Scientist: The target is RNA polymerase factor sigma C from Bacillales.

Target sequence: MDELTIEAFEIEDKELLIDEIMNKYGQEVLQLVYSYVNNKEVAEDVTQDIFVKCYNSLHTYKGKSNVKTWLWRIAINQCKDYIKSWYNKKVIVAEDESAYIGVQNDSVEQIVIQNAEDRELASAVMSLPVKYREVIYLFYYEELSIKEIAIVIDVNENTIKTRLKKAKELLKKGLEE

Starting minibinder sequence: MVLSPRDLRELARAQMEENGFTISDVVKAYAVLARLFRAVLRRRRGGGDDEDVDEEVDERFPRWYARRRAR

Backbone model:
Amino acid sequence: MDELTIEAFEIEDKELLIDEIMNKYGQEVLQLVYSYVNNKEVAEDVTQDIFVKCYNSLHTYKGKSNVKTWLWRIAINQCKDYIKSWYNKKVIVAEDESAYIGVQNDSVEQIVIQNAEDRELASAVMSLPVKYREVIYLFYYEELSIKEIAIVIDVNENTIKTRLKKAKELLKKGLEE
Amino acid sequence: MVLSPRDLRELARAQMEENGFTISDVVKAYAVLARLFRAVLRRRRGGGDDEDVDEEVDERFPRWYARRRAR
């Protein structure tokens, strides 16, 4: 799969370029956003905002790194900003982001899963706080290495290792109880 | 020749409508991962430490998940 670069942007058709970015990455961005907000309608809205920001930020991409990595940083920041804003609207005092779970979790029944056991199993992951769920998603679903996760989240590798270990611990406890 | 924010939102929305099942894949993957953790935990019943469970899940999840998606 060919990597997009800023040199392609110098061909002077930003509209064609953003369309190509959306075609290549739109579904993956929607999935990433869903892993943060746990709500389909919110994920669609935030994904739209991400691509507006992507278009307006095209001039900041200098061709030094992978386009997907650049886009993921934008997407993750938008997700975290949205969640922080949502919690601030519900609480007058600033909150500790370590406890964020999601904005309004979908009913698993409404989205996909008819089997009651599978619904409970999926809910165990969806109920993890965001800072743990995001590393589970990136590590297992997207199959990113610890180093790659550290880059897109902008946190050092040791913190990712610690969060991933804690995330697995929390998930296992939820499954036993 | 410049796309408005409204035009960009419309384009993104149209792409998401074509692929409504992609969110379901995330939720299904969560169920598969959690099921694997639970199965390994039950099989090991108080033997070994948490790292042994994590290692077995990490080895098996890519194969388990790929096989489930192929069906």
């Amino acid at each position: 799969m060919d990597e997009l670069t800023i040199e392609a942007f110098e061909i002077e058709d930003k509209e064609l370029l953003i369309d190509e970015i959306m075609n290549k990455y739109g579904q993956e961005v929607l999935q990433l956003v869903y892993s943060y907000v746990n709500n389909k309608e919110v994920a669609e809205d935030v994904t739209q905002d991400i691509f507006v920001k992507c278009y307006n930020s095209l001039h900041t991409y200098k061709g030094k790194s992978n386009v997907k990595t650049w886009l993921w940083r934008i997407a993750i920041n938008q997700c975290k900003d949205y969640i922080k804003s949502w919690y601030n609207k519900k609480v007058i005092v600033a909150e500790d982001e370590s406890a964020y779970i999601g904005v309004q979790n979908d009913s698993v029944e409404q989205i996909v899963i008819q089997n009651a056991e599978d619904r409970e199993l999926a809910s165990a992951v969806m109920s993890l706080p965001v800072k743990y769920r995001e590393v589970i998603y990136l590590f297992y679903y997207e199959e990113l290495s610890i180093k790659e996760i550290a880059i897109v989240i902008d946190v050092n590798e040791n913190t990712i290792k610690t969060r991933l270990k804690k995330a697995k611990e929390l998930l296992k406890k939820g499954l036993e109880e | 020749m410049v796309l408005s924010p409204r035009d960009l939102r419309e384009l993104a929305r149209a792409q998401m409508e074509e692929n409504g099942f992609t969110i379901s894949d995330v939720v299904k993957a969560y169920a598969v991962l959690a099921r694997l953790f639970r199965a390994v935990l039950r099989r090991r019943r108080g033997g070994g430490d948490d790292e042994d469970v994590d290692e077995e899940v990490d080895e098996r999840f890519p194969r388990w998940y790929a096989r489930r998606r192929a069906r």

All structures and binding outcomes here are computed, not measured.

If the binder takes L to R at position 8 and Y to I at position 30, does it lose grip?

Colleague: Yes, its predicted grip loosens greatly, and no reliable pose emerges. Binder L8 normally rests against target I18, V52 and Y55, and binder Y30 against target A122, V125, M126 and R133. Adding charge at the first site or shrinking the second could spoil that packing. The starting design remains our reference, the best so far.

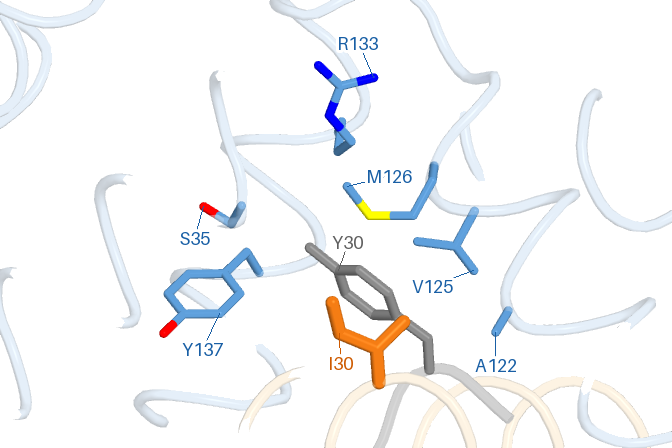
Y to I at position 30 near target A122, V125 and M126, with the old side chain gray, the new one orange and target residues blue. Dashes in these pictures mark polar contacts in a single prediction; the text goes by what most predictions agree on, which may be fewer bonds.

Scientist: Does it bind better with R to L at position 9 and I to F at position 23?

Colleague: No, it is predicted to be far worse, with no dependable pose. Leucine cannot keep binder R9's salt bridge to target D49, and phenylalanine may crowd target L30 and Y34, where binder I23 sits. Neither mutation is kept.

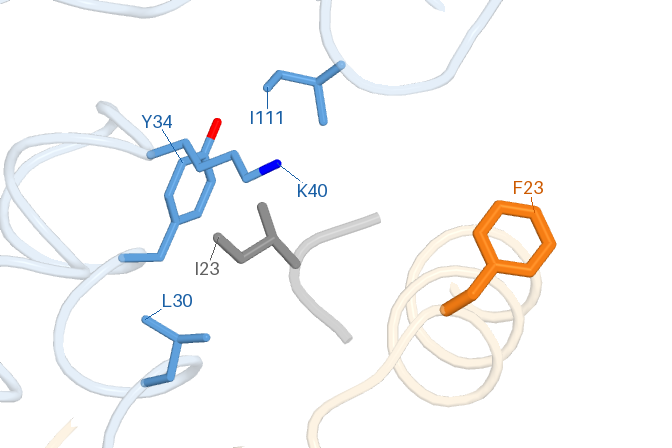
I to F at position 23, overlaid on the reference pose near target L30 and Y34.

Scientist: Is V to N at position 26, with Y to K at position 30, a gain or a loss?

Colleague: A large predicted loss, leaving the pose uncertain. In helix 2, binder V26 nestles among target Q31, Y34, Y137 and Y141. Both mutations put polar groups against largely hydrophobic surfaces, which probably repay little of the cost of shedding water.

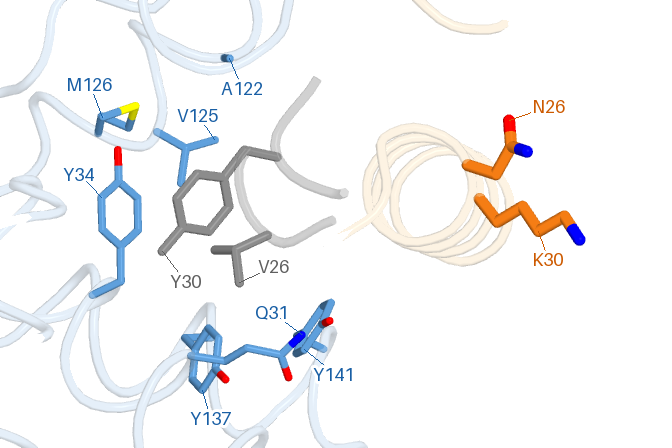
V to N at position 26 and Y to K at position 30, overlaid on the reference pose near target Y34, V125 and Y137.

Scientist: Would M to K at position 1 and D to Y at position 58 loosen its grip?

Colleague: Yes, sharply in the prediction, which finds no convincing pose. Binder M1 only grazes target E15, whereas binder D58 hydrogen-bonds to target Y140 and pairs with target K168. Losing that carboxylate seems the likelier cause, though the mutations are not separated.

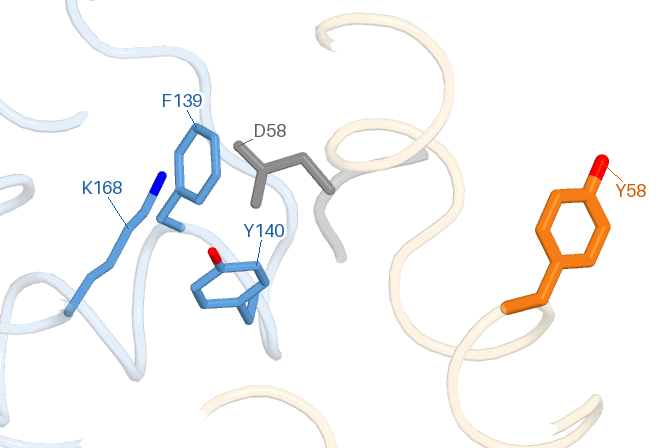
D to Y at position 58, overlaid on the reference pose near target Y140 and K168.

Scientist: Is binding better with N to F at position 19 and F to N at position 61?

Colleague: No, it is computed to be far worse. Binder F19 meets target Q27 as asparagine does, but binder N61 only brushes target Y140, where the ring had packed. Lost aromatic packing may matter, and binder R35 also loses its salt bridge to target E117.

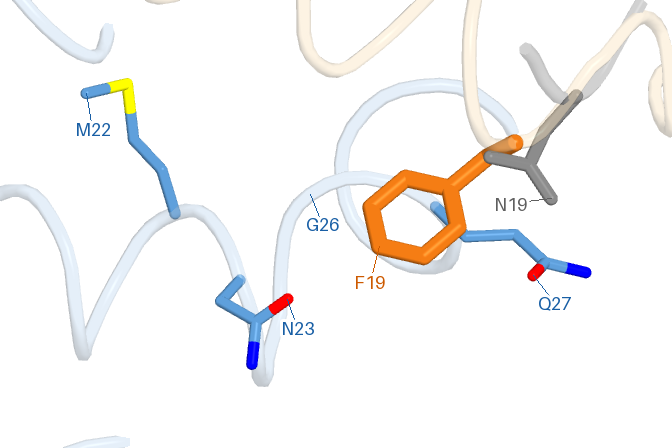
N to F at position 19, near target N23 and Q27.

Scientist: Gain or loss for P to H at position 5 and N to L at position 19?

Colleague: Seemingly a wash in the model, so the reference stays. In helix 1, binder H5 makes fuller contact with target V52, while binder L19 lets go of target Q27. These changes may cancel, or both may matter little.

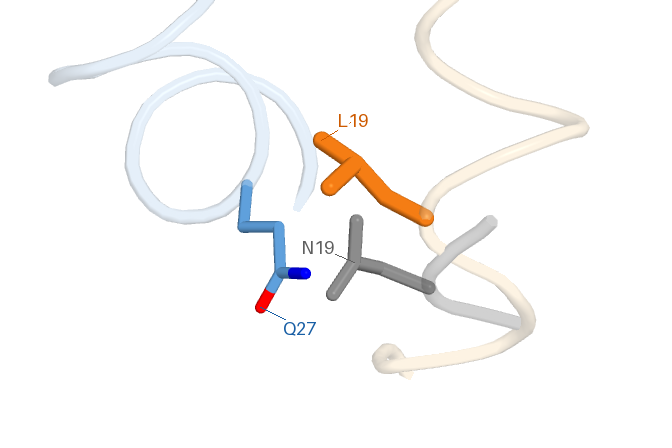
N to L at position 19, with target Q27.

Scientist: Does a candidate with R to Y at position 9 and Y to F at position 65 lose grip?

Colleague: No, its expected grip is about the same, and it is not adopted. Binder Y9 gives up the salt bridge to target D49 but lies against target M22, T47, Q48 and F51. Binder F65 settles onto target Y141. The bridge seems dispensable when other contacts compensate.

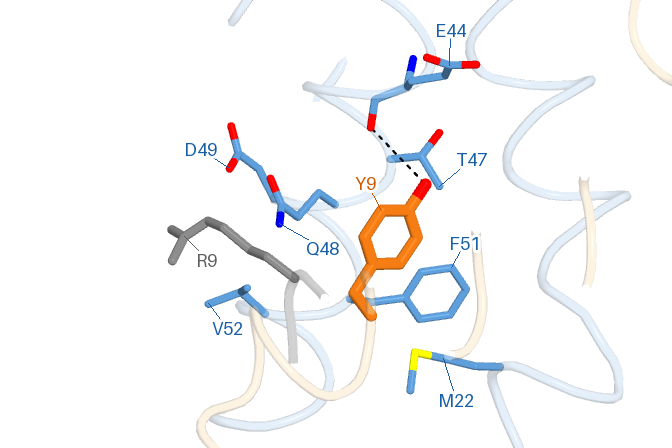
R to Y at position 9, near target Q48, D49 and F51.

Scientist: Does it bind better with R to W at position 9 and F to E at position 37?

Colleague: No, predicted binding is far worse, without a trustworthy pose. Binder F37 normally lies against target K168, L171 and K172. Those lysines might seem to invite glutamate, but their long carbon chains and the leucine probably favor a ring. The bulky binder W9 could also contribute.

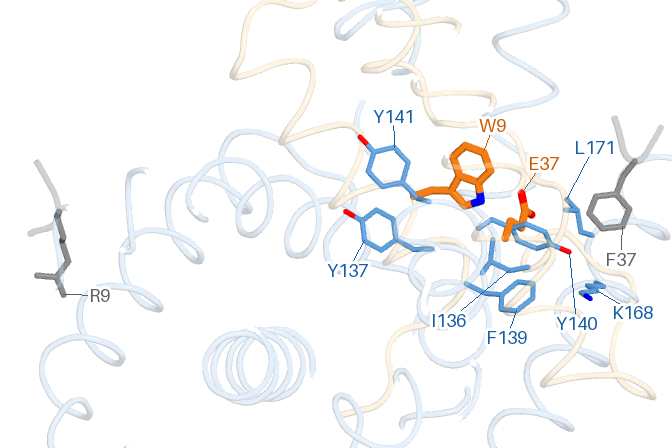
R to W at position 9 and F to E at position 37, overlaid on the reference pose, with target K168 and L171.

Scientist: Are V to T at position 26 and F to W at position 37 a gain or a loss?

Colleague: A predicted loss. Binder W37 reaches further, adding target Y140 and L175, while binder T26 keeps target Y34 and Y137 but loses Q31 and Y141. Threonine's hydroxyl may suit this aromatic site poorly, or the larger ring may shift helix 2.

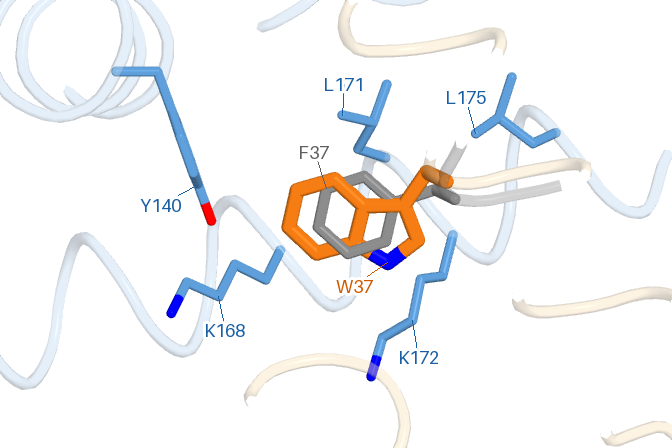
F to W at position 37, among target Y140, K168, L171 and L175.

Scientist: Would N to L at position 19 and Y to F at position 30 weaken its hold?

Colleague: No, the modelled hold is much the same, and the reference stands. Binder L19 touches target Q27 here. Binder F30 keeps target A122, V125 and M126 and trades R133 for Y137, suggesting that the ring matters more than its hydroxyl.

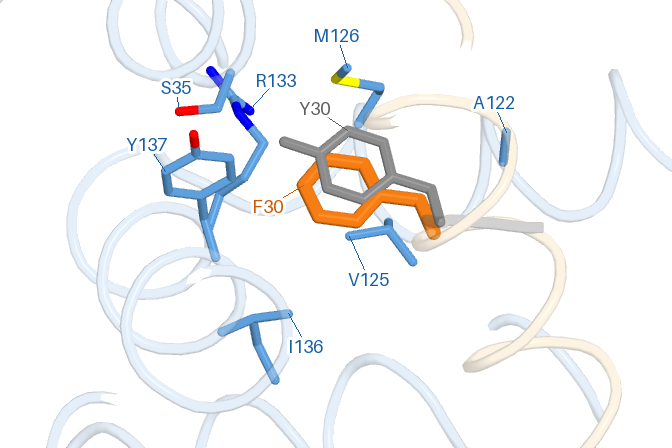
Y to F at position 30, near target V125, M126 and Y137.

Scientist: Does binding improve with T to Y at position 22 and A to G at position 34?

Colleague: No, it is predicted to be about level, so neither is kept. Binder Y22 loses threonine's hydrogen bond to target Q27 but retains the backbone bond to target Q31. Binder G34 largely withdraws from target L121 and L175. New contact between binder L33 and target L171 may partly compensate.

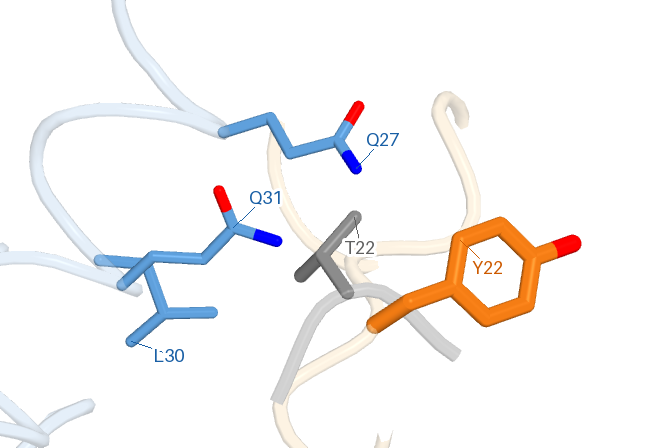
T to Y at position 22, near target Q27 and Q31.

Scientist: Is D to R at position 54, with V to Y at position 57, a gain or a loss?

Colleague: A heavy computed loss, with no credible pose. Binder D54 touches target K168 and forms a salt bridge with target K172, so arginine probably brings repulsion. Binder V57 only skims target Y140, and tyrosine might crowd it.

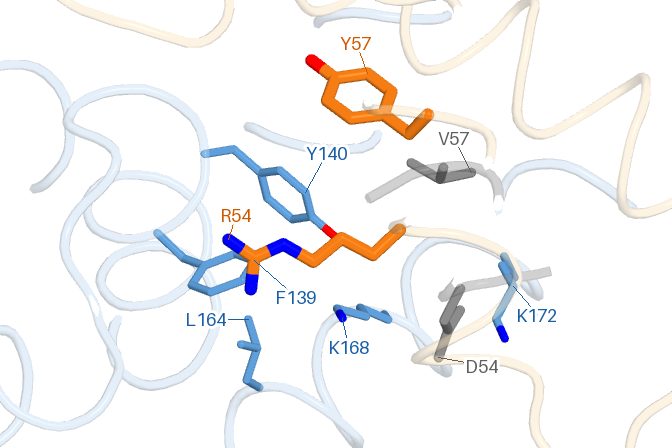
D to R at position 54 and V to Y at position 57, overlaid on the reference pose near target Y140, K168 and K172.

Scientist: Does it lose grip with A to V at position 12 and L to E at position 33?

Colleague: Yes, predicted grip falls steeply, and the pose is unresolved. Binder A12 fits against target M22 and Q48, perhaps leaving no room for branching. Binder L33 leans on target Y140, where glutamate could bury a charge.

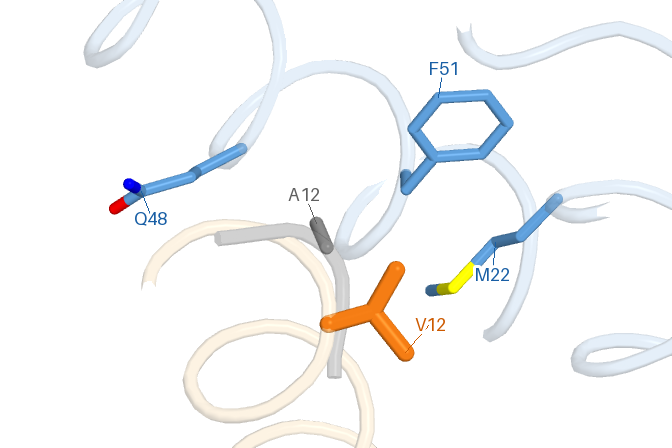
A to V at position 12, overlaid on the reference pose near target M22, Q48 and F51.

Scientist: Does it bind better with A to V at position 29 and L to F at position 33?

Colleague: No, far worse in the model. Binder V29 keeps target Y141, and binder F33 adds target I136 and L171 to Y140. These contacts do not explain the drop, although binder V26 losing target Y141 hints that the extra bulk displaces helix 2.

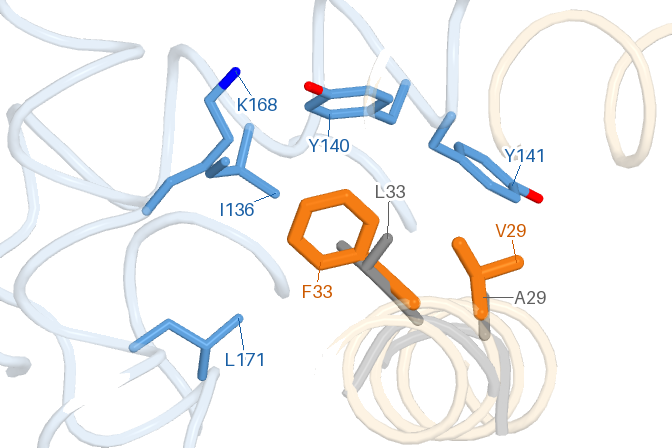
A to V at position 29 and L to F at position 33, near target I136, Y140 and Y141.

Scientist: Gain or loss for P to R at position 62 and Y to R at position 65?

Colleague: A predicted gain, and this candidate becomes the reference. Where binder Y65 only grazes target Y141, binder R65 hydrogen-bonds to its backbone and lies against both it and target E143. Binder R62 just reaches that glutamate, and binder R69 gains a salt bridge to it. Positive charge seems to suit this acidic spot, and removing proline may also steady helix 3.

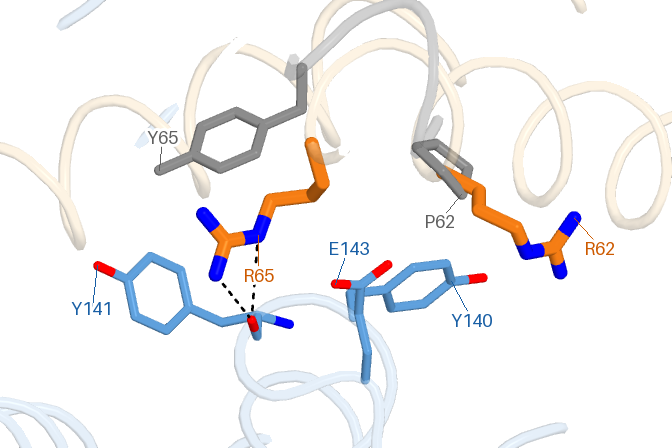
P to R at position 62 and Y to R at position 65, near target Y141 and E143.

Scientist: Would F to W at position 21 and I to V at position 23 loosen that reference's grip?

Colleague: No, its predicted grip tightens, and both loop mutations join the reference. Binder F21 hardly reaches target L30, but W21 spreads across target M22, G26, Q27 and F51. Binder V23 retains target L30, Y34 and K40 and adds V108. The larger ring plausibly fills unused space, though the credit belongs to the pair.

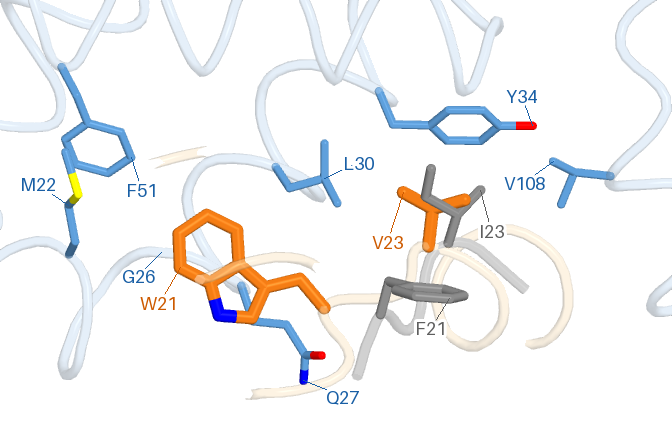
F to W at position 21 and I to V at position 23, near target M22, Y34, F51 and V108.

Scientist: Is binding better with D to P at position 25 and Y to F at position 30?

Colleague: No, it is expected to be about the same, so the reference holds. Binder P25 has less contact with target Y141 than aspartate does, but proline is often tolerated near a helix's start. Binder F30 meets the same target residues as tyrosine.

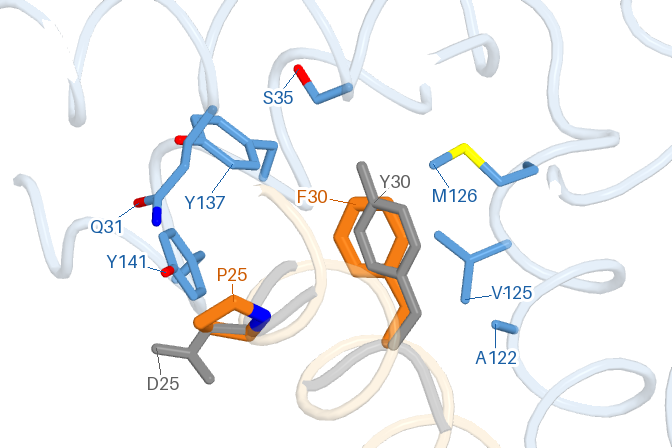
D to P at position 25 and Y to F at position 30, near target M126, Y137 and Y141.

Scientist: Are L to F at position 33 and A to E at position 34 a gain or a loss?

Colleague: A modelled loss, so neither is kept. Binder F33 again adds target I136 and L171. Binder E34 leaves alanine's partners, target L121 and L175, and hydrogen-bonds to the backbone of target S123, A124 and V125. Binder F37 loses target L171, suggesting that the new contacts disturb the seating of helix 2.

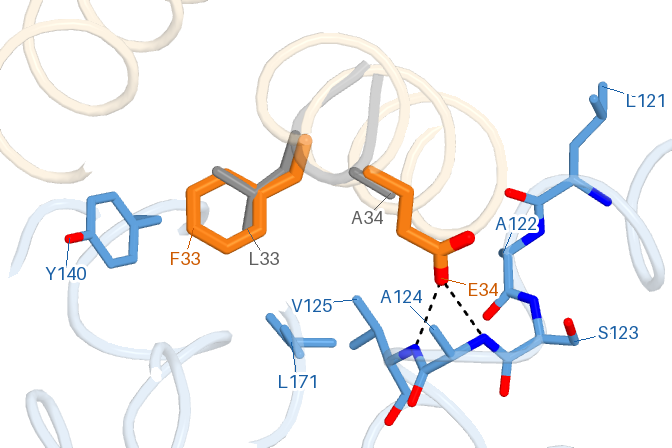
L to F at position 33 and A to E at position 34, near target L121, V125, Y140 and L171.

Scientist: Which design is best overall?

Colleague: The one with F to W at position 21, I to V at position 23, P to R at position 62 and Y to R at position 65. It is predicted to bind far better than the start, with a confidently modelled interface.

Final sequence: MVLSPRDLRELARAQMEENGWTVSDVVKAYAVLARLFRAVLRRRRGGGDDEDVDEEVDERFRRWRARRRAR

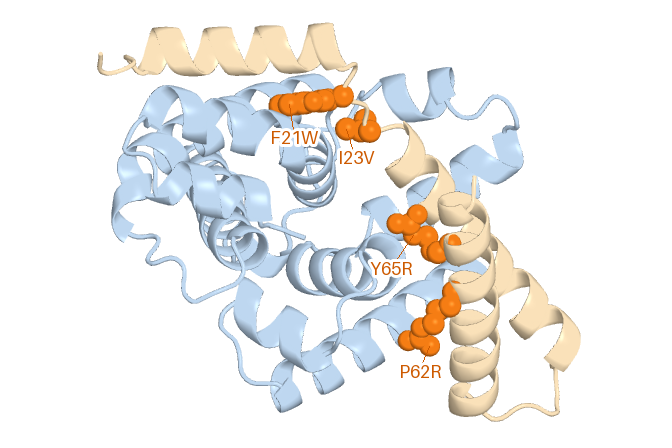
The final complex, with the target pale blue, the binder pale orange and side chains that differ from the start as orange spheres.

Scientist: What does this target want from a binder?

Colleague: The predictions favor a closely fitted hydrophobic face on helix 2: binder V26 among the target's tyrosines, tyrosine or phenylalanine at position 30, L33 and F37, and small residues at 29 and 34. They also favor keeping binder L8 and A12 in helix 1, with a broad aromatic at loop position 21 and a compact aliphatic at 23.

On helix 3, they favor binder D54 and D58 facing target K172 and K168, binder F61 against target Y140, and binder R65 and R69 near target E143. Binder positions 5, 19, 22 and 25 appear more permissive.

Since mutations come in pairs, these preferences are inferences. The predictions argue against polar or charged groups on the hydrophobic face, removing the acids opposite the target's lysines, and extra bulk around binder positions 29 and 33, even when it adds contacts.